# Designing a minibinder against a carrier domain

How does a helical binder grip a surface where small hydrophobic side chains alternate with serines, threonines and acids? It has to cover the nonpolar patches while supplying partners for the polar groups it shields from water. That is the problem posed by this carrier domain-containing protein from a Verrucomicrobiota bacterium.

Target sequence: MELVVNAVADERGTQEIKGRIRQFVAQTLLFNEQDYPFENADSFLQKGVIDSLGVVELVTFVSQEFGVQVNPSEVTPENFDSVDQLAGYIHRKLAQERGGNCAGS

Starting binder, 89 residues: PPNSPEGKERARILRDLPIMLPLMIAAQKTYAKTRRKKAAGEGADKDKKLLNEILDALEDFADKVKSDDPTIKFNKWLVYDMVKRARKV

The two are predicted to dock like this:
């Protein structure tokens, strides 16, 4: 029972996170695009969606929007180079920080 | 291996990276402010001077870091690419 509820909540939370990432990138980094025009698995850097300045802006967005503490060692392509990867990173960070709340708020 | 000289150097560098990330964030914010002011036809000379000082500090720090670690190399690439792009404002 609890496992099924957690799986549903995780999937819905991940889709919400992806939606927020898509909206931010489209509106802020892609010059007010109304809809994010690429796939969630597409590489930000390879597709030219964002550059190094955009990656740093994503770090700020993640920290502020989700209350996640982004460690420098976690700023990697495996975590930040697509909507899918960034959403997965955020979801894992939120799960890690669930019991701690935003103590450093 | 984490106990090798390379592993110990990587751990030291990763422990020291917290200075670099805030500087990159400050550079991005200053770049965005400079770009916004120039697009609006406002004076941005002080913002551009601050930006270049932050970029110089980032570049100097990145130059001192020596590592084959992919995470550290990616962070160095972020700095160098950011410096290249942001100086053009």
């Amino acid at each position: 029972m609890e496992l099924v509820v957690n799986a549903v909540a995780d999937e819905r939370g991940t889709q919400e996170i992806k939606g927020r990432i898509r909206q931010f990138v489209a509106q802020t980094l892609l010059f007010n695009e109304q809809d994010y025009p690429f796939e969630n698995a597409d590489s930000f850097l390879q597709k030219g969606v964002i550059d190094s300045l955009g990656v740093v802006e994503l770090v700020t967005f993640v920290s502020q929007e989700f209350g996640v503490q982004v460690n420098p060692s976690e700023v990697t392509p495996e975590n930040f180079d697509s909507v899918d990867q960034l959403a997965g990173y955020i979801h894992r960070k939120l799960a890690q920080e669930r019991g701690g709340n935003c103590a450093g708020s | 291996p984490p106990n090798s000289p390379e592993g110990k150097e990587r751990a030291r560098i990763l422990r020291d990276l917290p200075i670099m990330l805030p500087l990159m964030i400050a550079a991005q914010k200053t770049y965005a402010k400079t770009r916004r002011k120039k697009a609006a036809g406002e004076g941005a000379d002080k913002d551009k001077k601050l930006l270049n000082e932050i970029l110089d500090a980032l570049e100097d720090f990145a130059d001192k870091v020596k590592s084959d670690d992919p995470t550290i190399k990616f962070n160095k690439w972020l700095v160098y690419d950011m410096v290249k792009r942001a100086r053009k404002v």

The binder's first and third helices face two stretches of the target, Asp51 to Thr60 and Pro72 to Pro77, along with Leu45. All structures and binding changes here are computational predictions, unconfirmed by measurement. Mutations are always in the binder, and each variant is compared with the working design, the best one so far.

## 1. M24E + R85M

Binder Met24 rests on target Val56, and binder Arg85 forms a salt bridge with target Asp51. The pair of mutations is predicted to destabilize the complex and is dropped. Glu24 still meets Val56, but Met85 shifts to target Leu53. Losing the bridge or placing a charge against valine could each be costly.

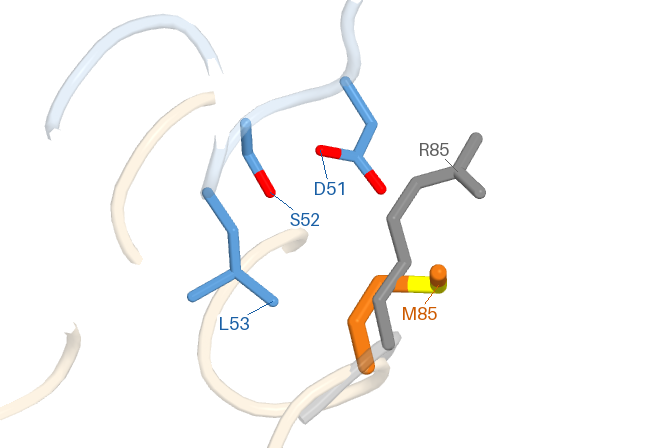
R85M near target Asp51, Ser52 and Leu53, with the old side chain gray, the new one orange and target residues blue. Dashes in these pictures mark polar contacts in a single prediction; the discussion ignores those that don't recur across predictions.

## 2. I25V + F74H

Ile25 grazes target Val56, Val59 and Thr60, while Phe74 nestles among target Leu45, Val75, Thr76 and Pro77. The predicted effect is strongly negative. No reliable binding arrangement emerges. Polar histidine may suit that largely nonpolar patch poorly, though the mutations cannot be separated.

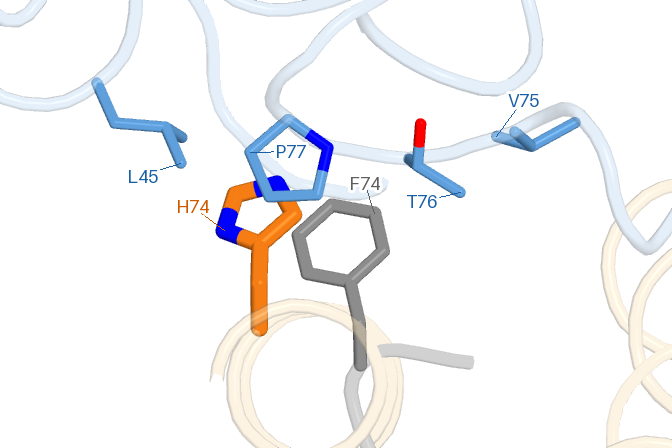
F74H with target Leu45, Val75, Thr76 and Pro77.

## 3. L21I + D81N

Leu21 lies against target Val59 and Pro72, and Asp81 hydrogen-bonds to target Ser52. Although both substitutions look conservative, the variant underperforms badly in silico. It cannot be placed confidently on the target, so contacts offer no explanation.

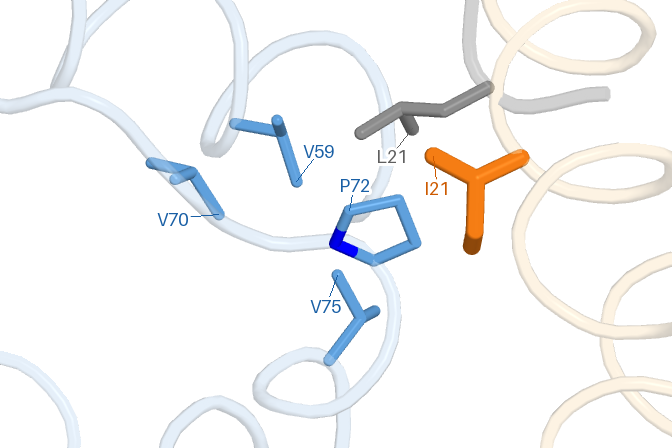
L21I with target Val59, Val70, Pro72 and Val75.

## 4. P18F + L21W + M24W + L78T

Pro18 and Leu21 share target Pro72, with Leu21 also reaching Val59. Met24 covers target Val56, and Leu78 meets target Ser52 and Val55. These mutations are predicted to destabilize the complex severely, leaving its geometry uncertain. Three new aromatic side chains may crowd the interface, while threonine offers less nonpolar surface than leucine.

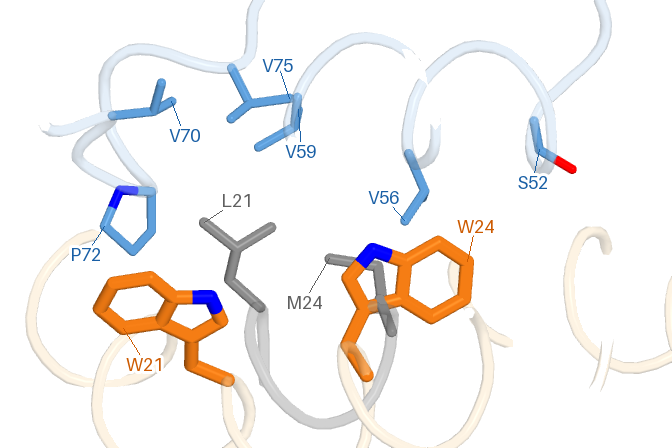
L21W and M24W overlaid on the earlier design's pose, near target Val56, Val59 and Pro72.

## 5. I25L + M82I

Ile25 has only marginal contacts. Met82 touches target Leu53 and Val56, and its backbone hydrogen-bonds to target Ser52. The variant outperforms the starting binder in silico and becomes the working design.

Leu25 now presses on target Val56 and Val59. Ile82 keeps the backbone bond and sits against Ser52 and Leu53, leaving Val56. Binder Leu21 trades target Val59 for Val75. The side chains may share this hydrophobic surface more efficiently.

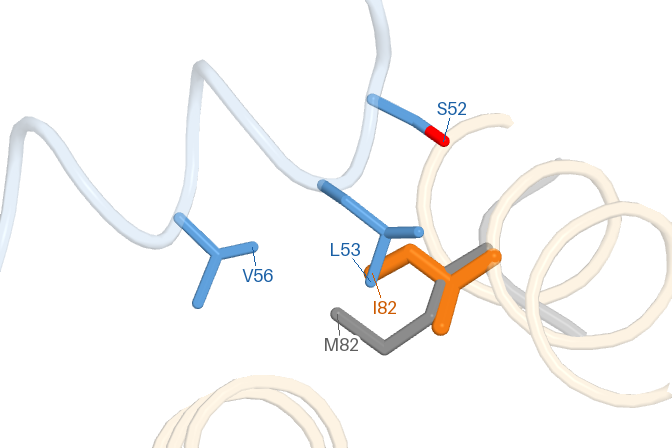
M82I with target Ser52, Leu53 and Val56.

## 6. I82M

Ile82, which contacts target Ser52 and Leu53, reverts to methionine while Leu25 stays. The predicted effect is large and negative, so isoleucine remains. Met82 reaches back to target Val56, and binder Leu17 loses target Ser73. Perhaps Met82 and Leu25 compete for room around Val56.

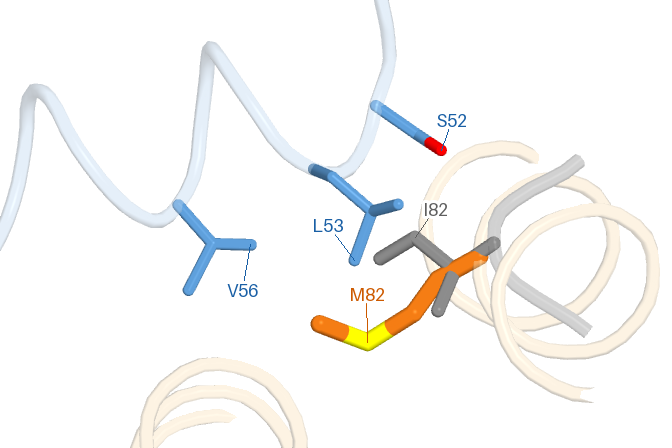
I82M beside target Ser52, Leu53 and Val56.

## 7. D81N

Asp81 accepts a hydrogen bond from target Ser52. Swapping acid for amide is predicted to destabilize the complex sharply. Asn81 loses the bond and hardly reaches the serine. A carboxylate is the stronger acceptor for a hydroxyl, which probably explains why similar size is insufficient.

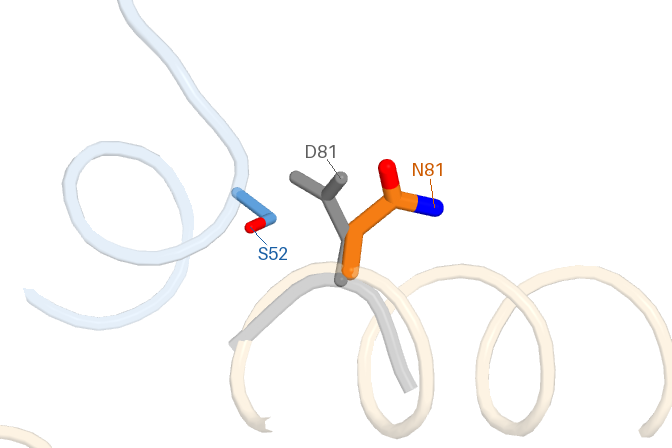
D81N facing target Ser52.

## 8. N75H

Binder Asn75 hydrogen-bonds to the backbone of target Val75. With histidine, the predicted effect is positive, and the mutation joins the working design. His75 bonds to the backbone of both Pro72 and Val75 on the target. The added bond plausibly outweighs binder Leu21's lost contact with Val75.

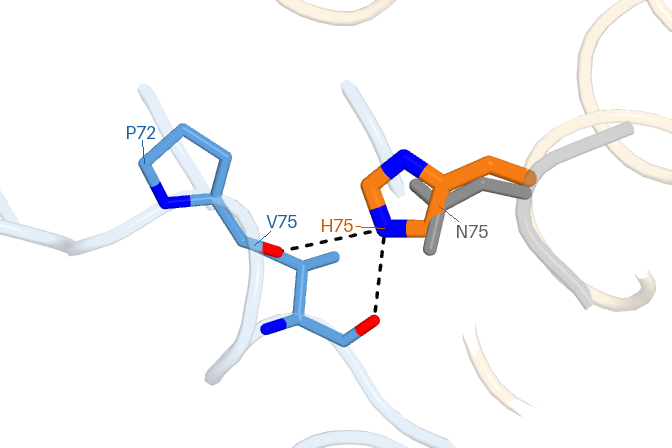
N75H with target Pro72 and Val75.

## 9. L21I

Leu21 now rests on target Pro72 alone. Its isomer underperforms in silico and is discarded. Ile21 keeps Pro72 and adds target Val75, but binder Leu25 loses target Val59. Branching next to the backbone may disturb neighboring packing, so an extra contact need not help.

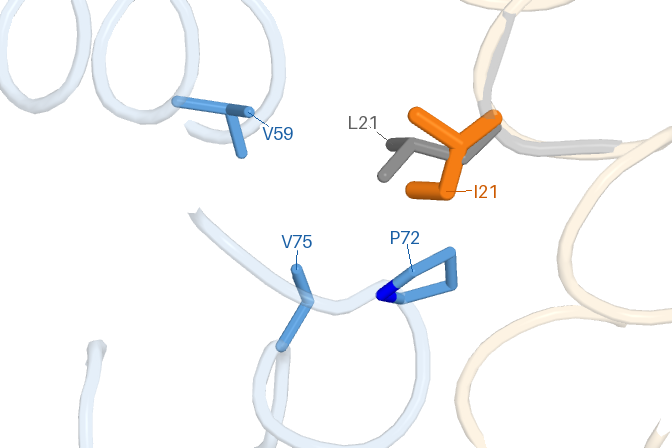
L21I among target Val59, Pro72 and Val75.

## 10. F74M + H75K

Phe74 covers the patch between target Leu45 and Pro77, beside His75 and its two bonds to the target backbone. Replacing both is predicted to destabilize the complex greatly. No dependable binding mode is found, possibly because two flexible chains cannot reproduce the fit of two rigid rings.

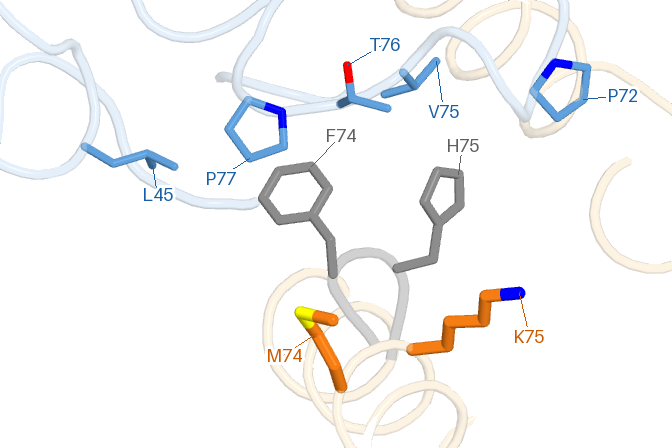
F74M and H75K superimposed on the earlier design's pose, with target Leu45, Pro72, Val75, Thr76 and Pro77.

## 11. Y31L

Tyr31 leans on target Leu53. The predicted effect of leucine is negative. Leu31 preserves that contact and binder Arg85 also reaches Leu53, but binder Gln28 loses its hydrogen bond to target Glu57. The tyrosine ring may help hold this neighboring polar pair in position.

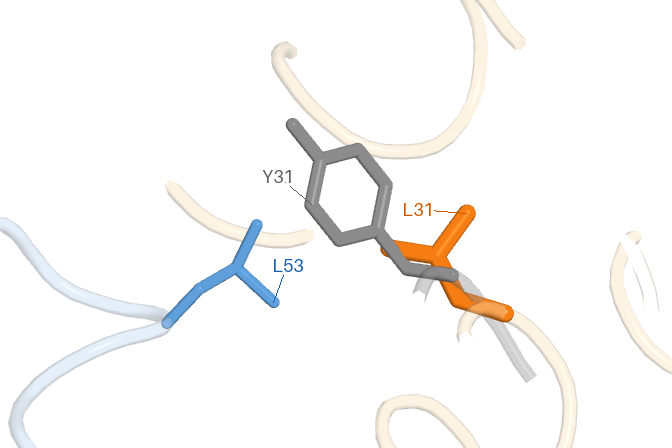
Y31L against target Leu53.

## 12. P18Y + F74Y + I82T + A86E

Pro18 and Ala86 only brush target Pro72 and Leu53, respectively. Phe74 occupies its usual patch, and Ile82 meets target Ser52 and Leu53. In silico, the variant underperforms the working design.

Tyr18 and Glu86 make fuller contact, and Thr82 adds a hydrogen bond to Ser52. However, Tyr74 loses target Leu45, Thr82 loses Leu53, and binder Asp81 comes close to the like-charged target Asp51. Weaker hydrophobic packing and repulsion may outweigh the gains.

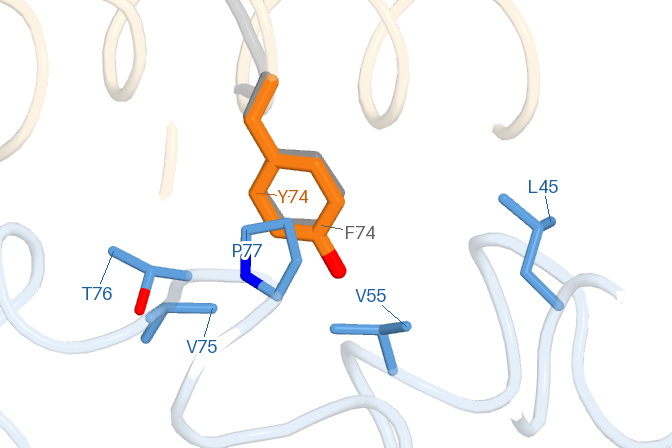
F74Y with target Leu45, Val55, Val75, Thr76 and Pro77.

## 13. E6A + P18A + L25I + L50E

Glu6 and Leu50 make no lasting target contact, Pro18 skims target Pro72, and Leu25 touches target Val56 and Val59. The combination is predicted to stabilize the complex, and all four mutations enter the working design.

Ile25 retains only Val56, and the other three add nothing at the interface, so contacts do not explain the gain. Alanine favors helices more than proline and might steady the first helix, but no mutation is isolated.

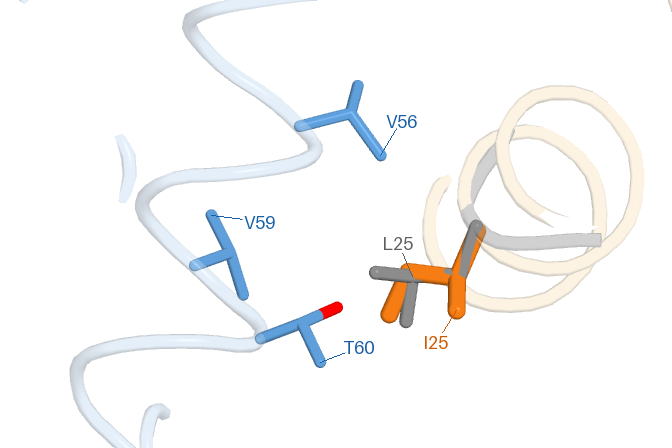
L25I with target Val56, Val59 and Thr60.

## 14. A18L + I25W + F74M + L78N

Ala18 sits at the edge of target Pro72, and Ile25 on target Val56. Phe74 and Leu78 span the surface that includes target Leu45, Val55 and Val75. The predicted effect is severely negative, with no trustworthy placement of the binder. Tryptophan's bulk, the missing phenyl ring and asparagine's polarity are all possible causes.

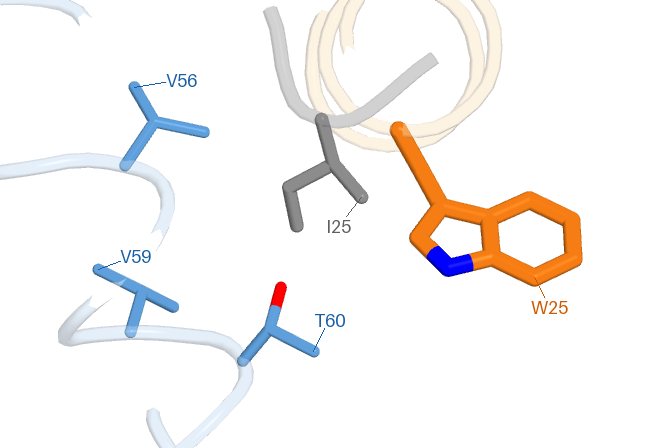
I25W laid onto the earlier design's pose, near target Val56, Val59 and Thr60.

## 15. I82M

Ile82 still contacts target Ser52 and Leu53, but now in a binder carrying Ile25. This time methionine performs about equally in silico, and isoleucine is kept. Met82 again reaches target Val56. Ile25 may leave it more room than Leu25 does in variant 6, although the backgrounds also differ elsewhere.

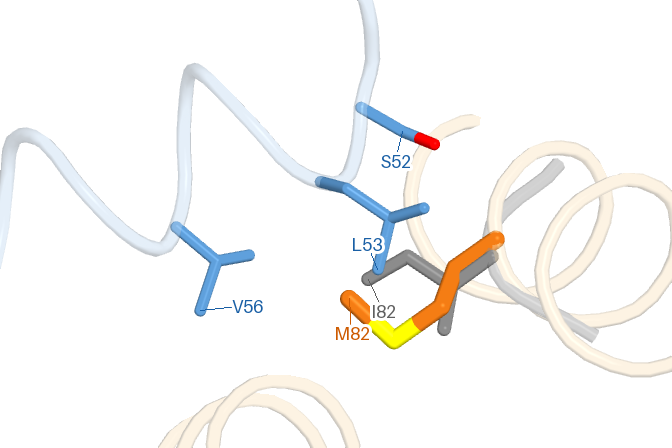
I82M near target Ser52, Leu53 and Val56.

## 16. R10Q + L14H + L17F + I82V

Arg10 and Leu14 graze target Ser73, Leu17 rests against it, and Ile82 meets target Ser52 and Leu53. The variant underperforms by a wide margin in silico. Gln10 and His14 have no stable target contacts, Phe17 adds target Pro72, and Val82 keeps isoleucine's partners. The first helix may fit less well, but these small contact changes hardly explain the loss.

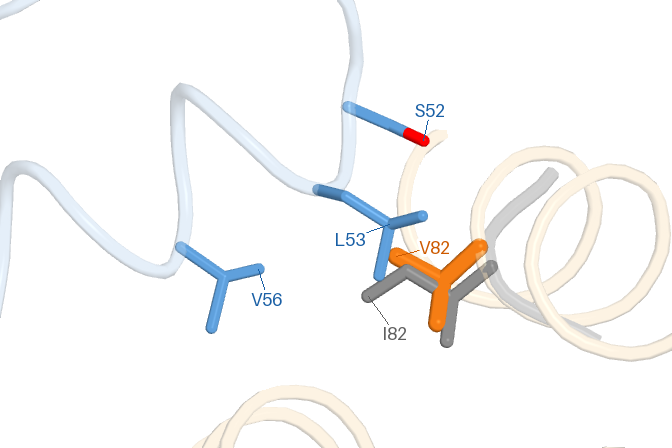
I82V with target Ser52, Leu53 and Val56.

## 17. I82V

Here Ile82, against target Ser52 and Leu53, is shortened by one carbon with nothing else changed. The predicted effect is neutral, and the working design stands. Val82 retains both contacts and the backbone hydrogen bond. This suggests that variant 16 suffers from its mutations in the first helix.

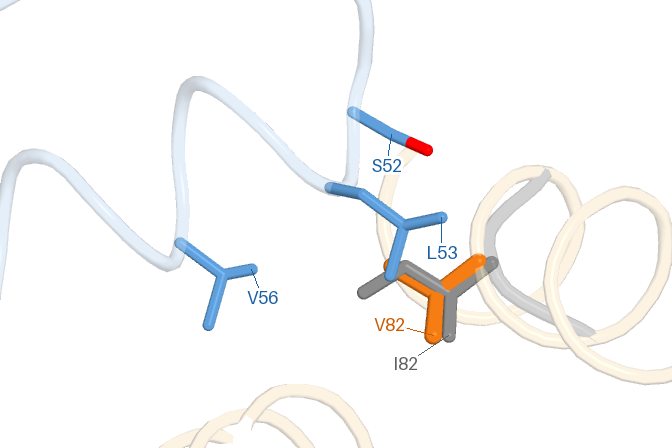
I82V beside target Ser52, Leu53 and Val56.

## 18. F74I + L78A

Phe74 contacts target Leu45, Val75, Thr76 and Pro77, and Leu78 contacts target Ser52 and Val55. Shrinking both is predicted to destabilize the complex substantially. Ile74 reaches only Pro77, and Ala78 scarcely touches Ser52. Hydrophobic character without enough volume probably leaves gaps.

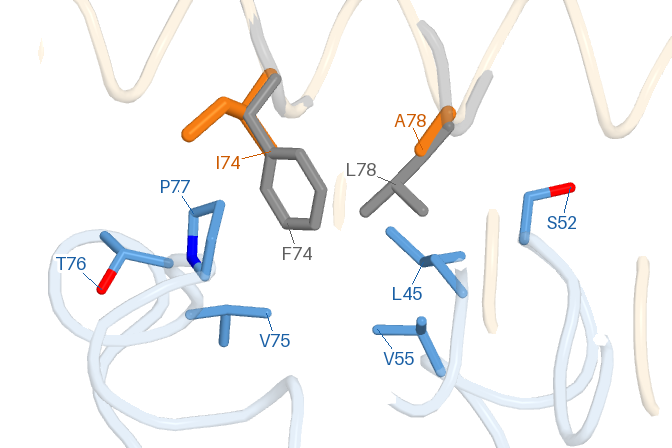
F74I and L78A with target Leu45, Ser52, Val55, Val75, Thr76 and Pro77.

## What this target wants

The best design is variant 13, which carries E6A + P18A + L50E + N75H + M82I relative to the start. It far outperforms the starting binder in silico, with a confidently modelled interface.

Final binder: PPNSPAGKERARILRDLAIMLPLMIAAQKTYAKTRRKKAAGEGADKDKKELNEILDALEDFADKVKSDDPTIKFHKWLVYDIVKRARKV

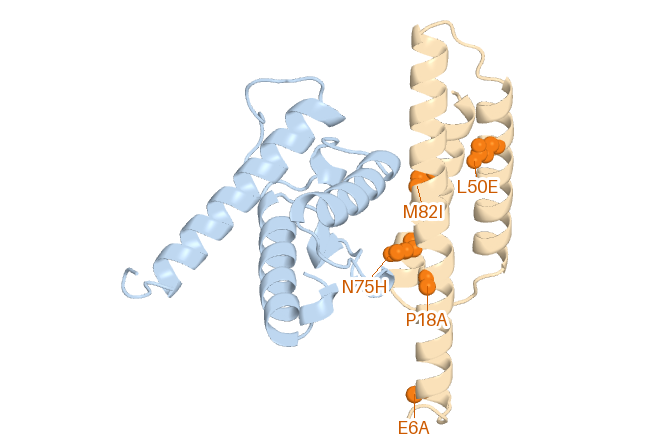
The final complex, with the target pale blue, the binder pale orange and side chains that differ from the start as orange spheres.

On the binder's third helix, the predictions favor large hydrophobic side chains at Phe74 and Leu78, although neither is mutated alone. Among polar contacts, they favor His75 for the target backbone and the Asp81 carboxylate for target Ser52. Arg85 opposite target Asp51 has less direct support. Position 82 suits isoleucine or valine, while methionine depends on its surroundings.

On the first helix, the predictions favor Leu21 over isoleucine at target Pro72, and Tyr31 over leucine at target Leu53. Binder Met24 and Ile25 cover target Val56, and Gln28 bonds to target Glu57.

The modelled results argue against removing the charge from Asp81 and, more tentatively, against crowding the first helix with aromatics or making positions 74 and 78 smaller or more polar. They favor side chains that fit this surface while preserving their neighbors' contacts.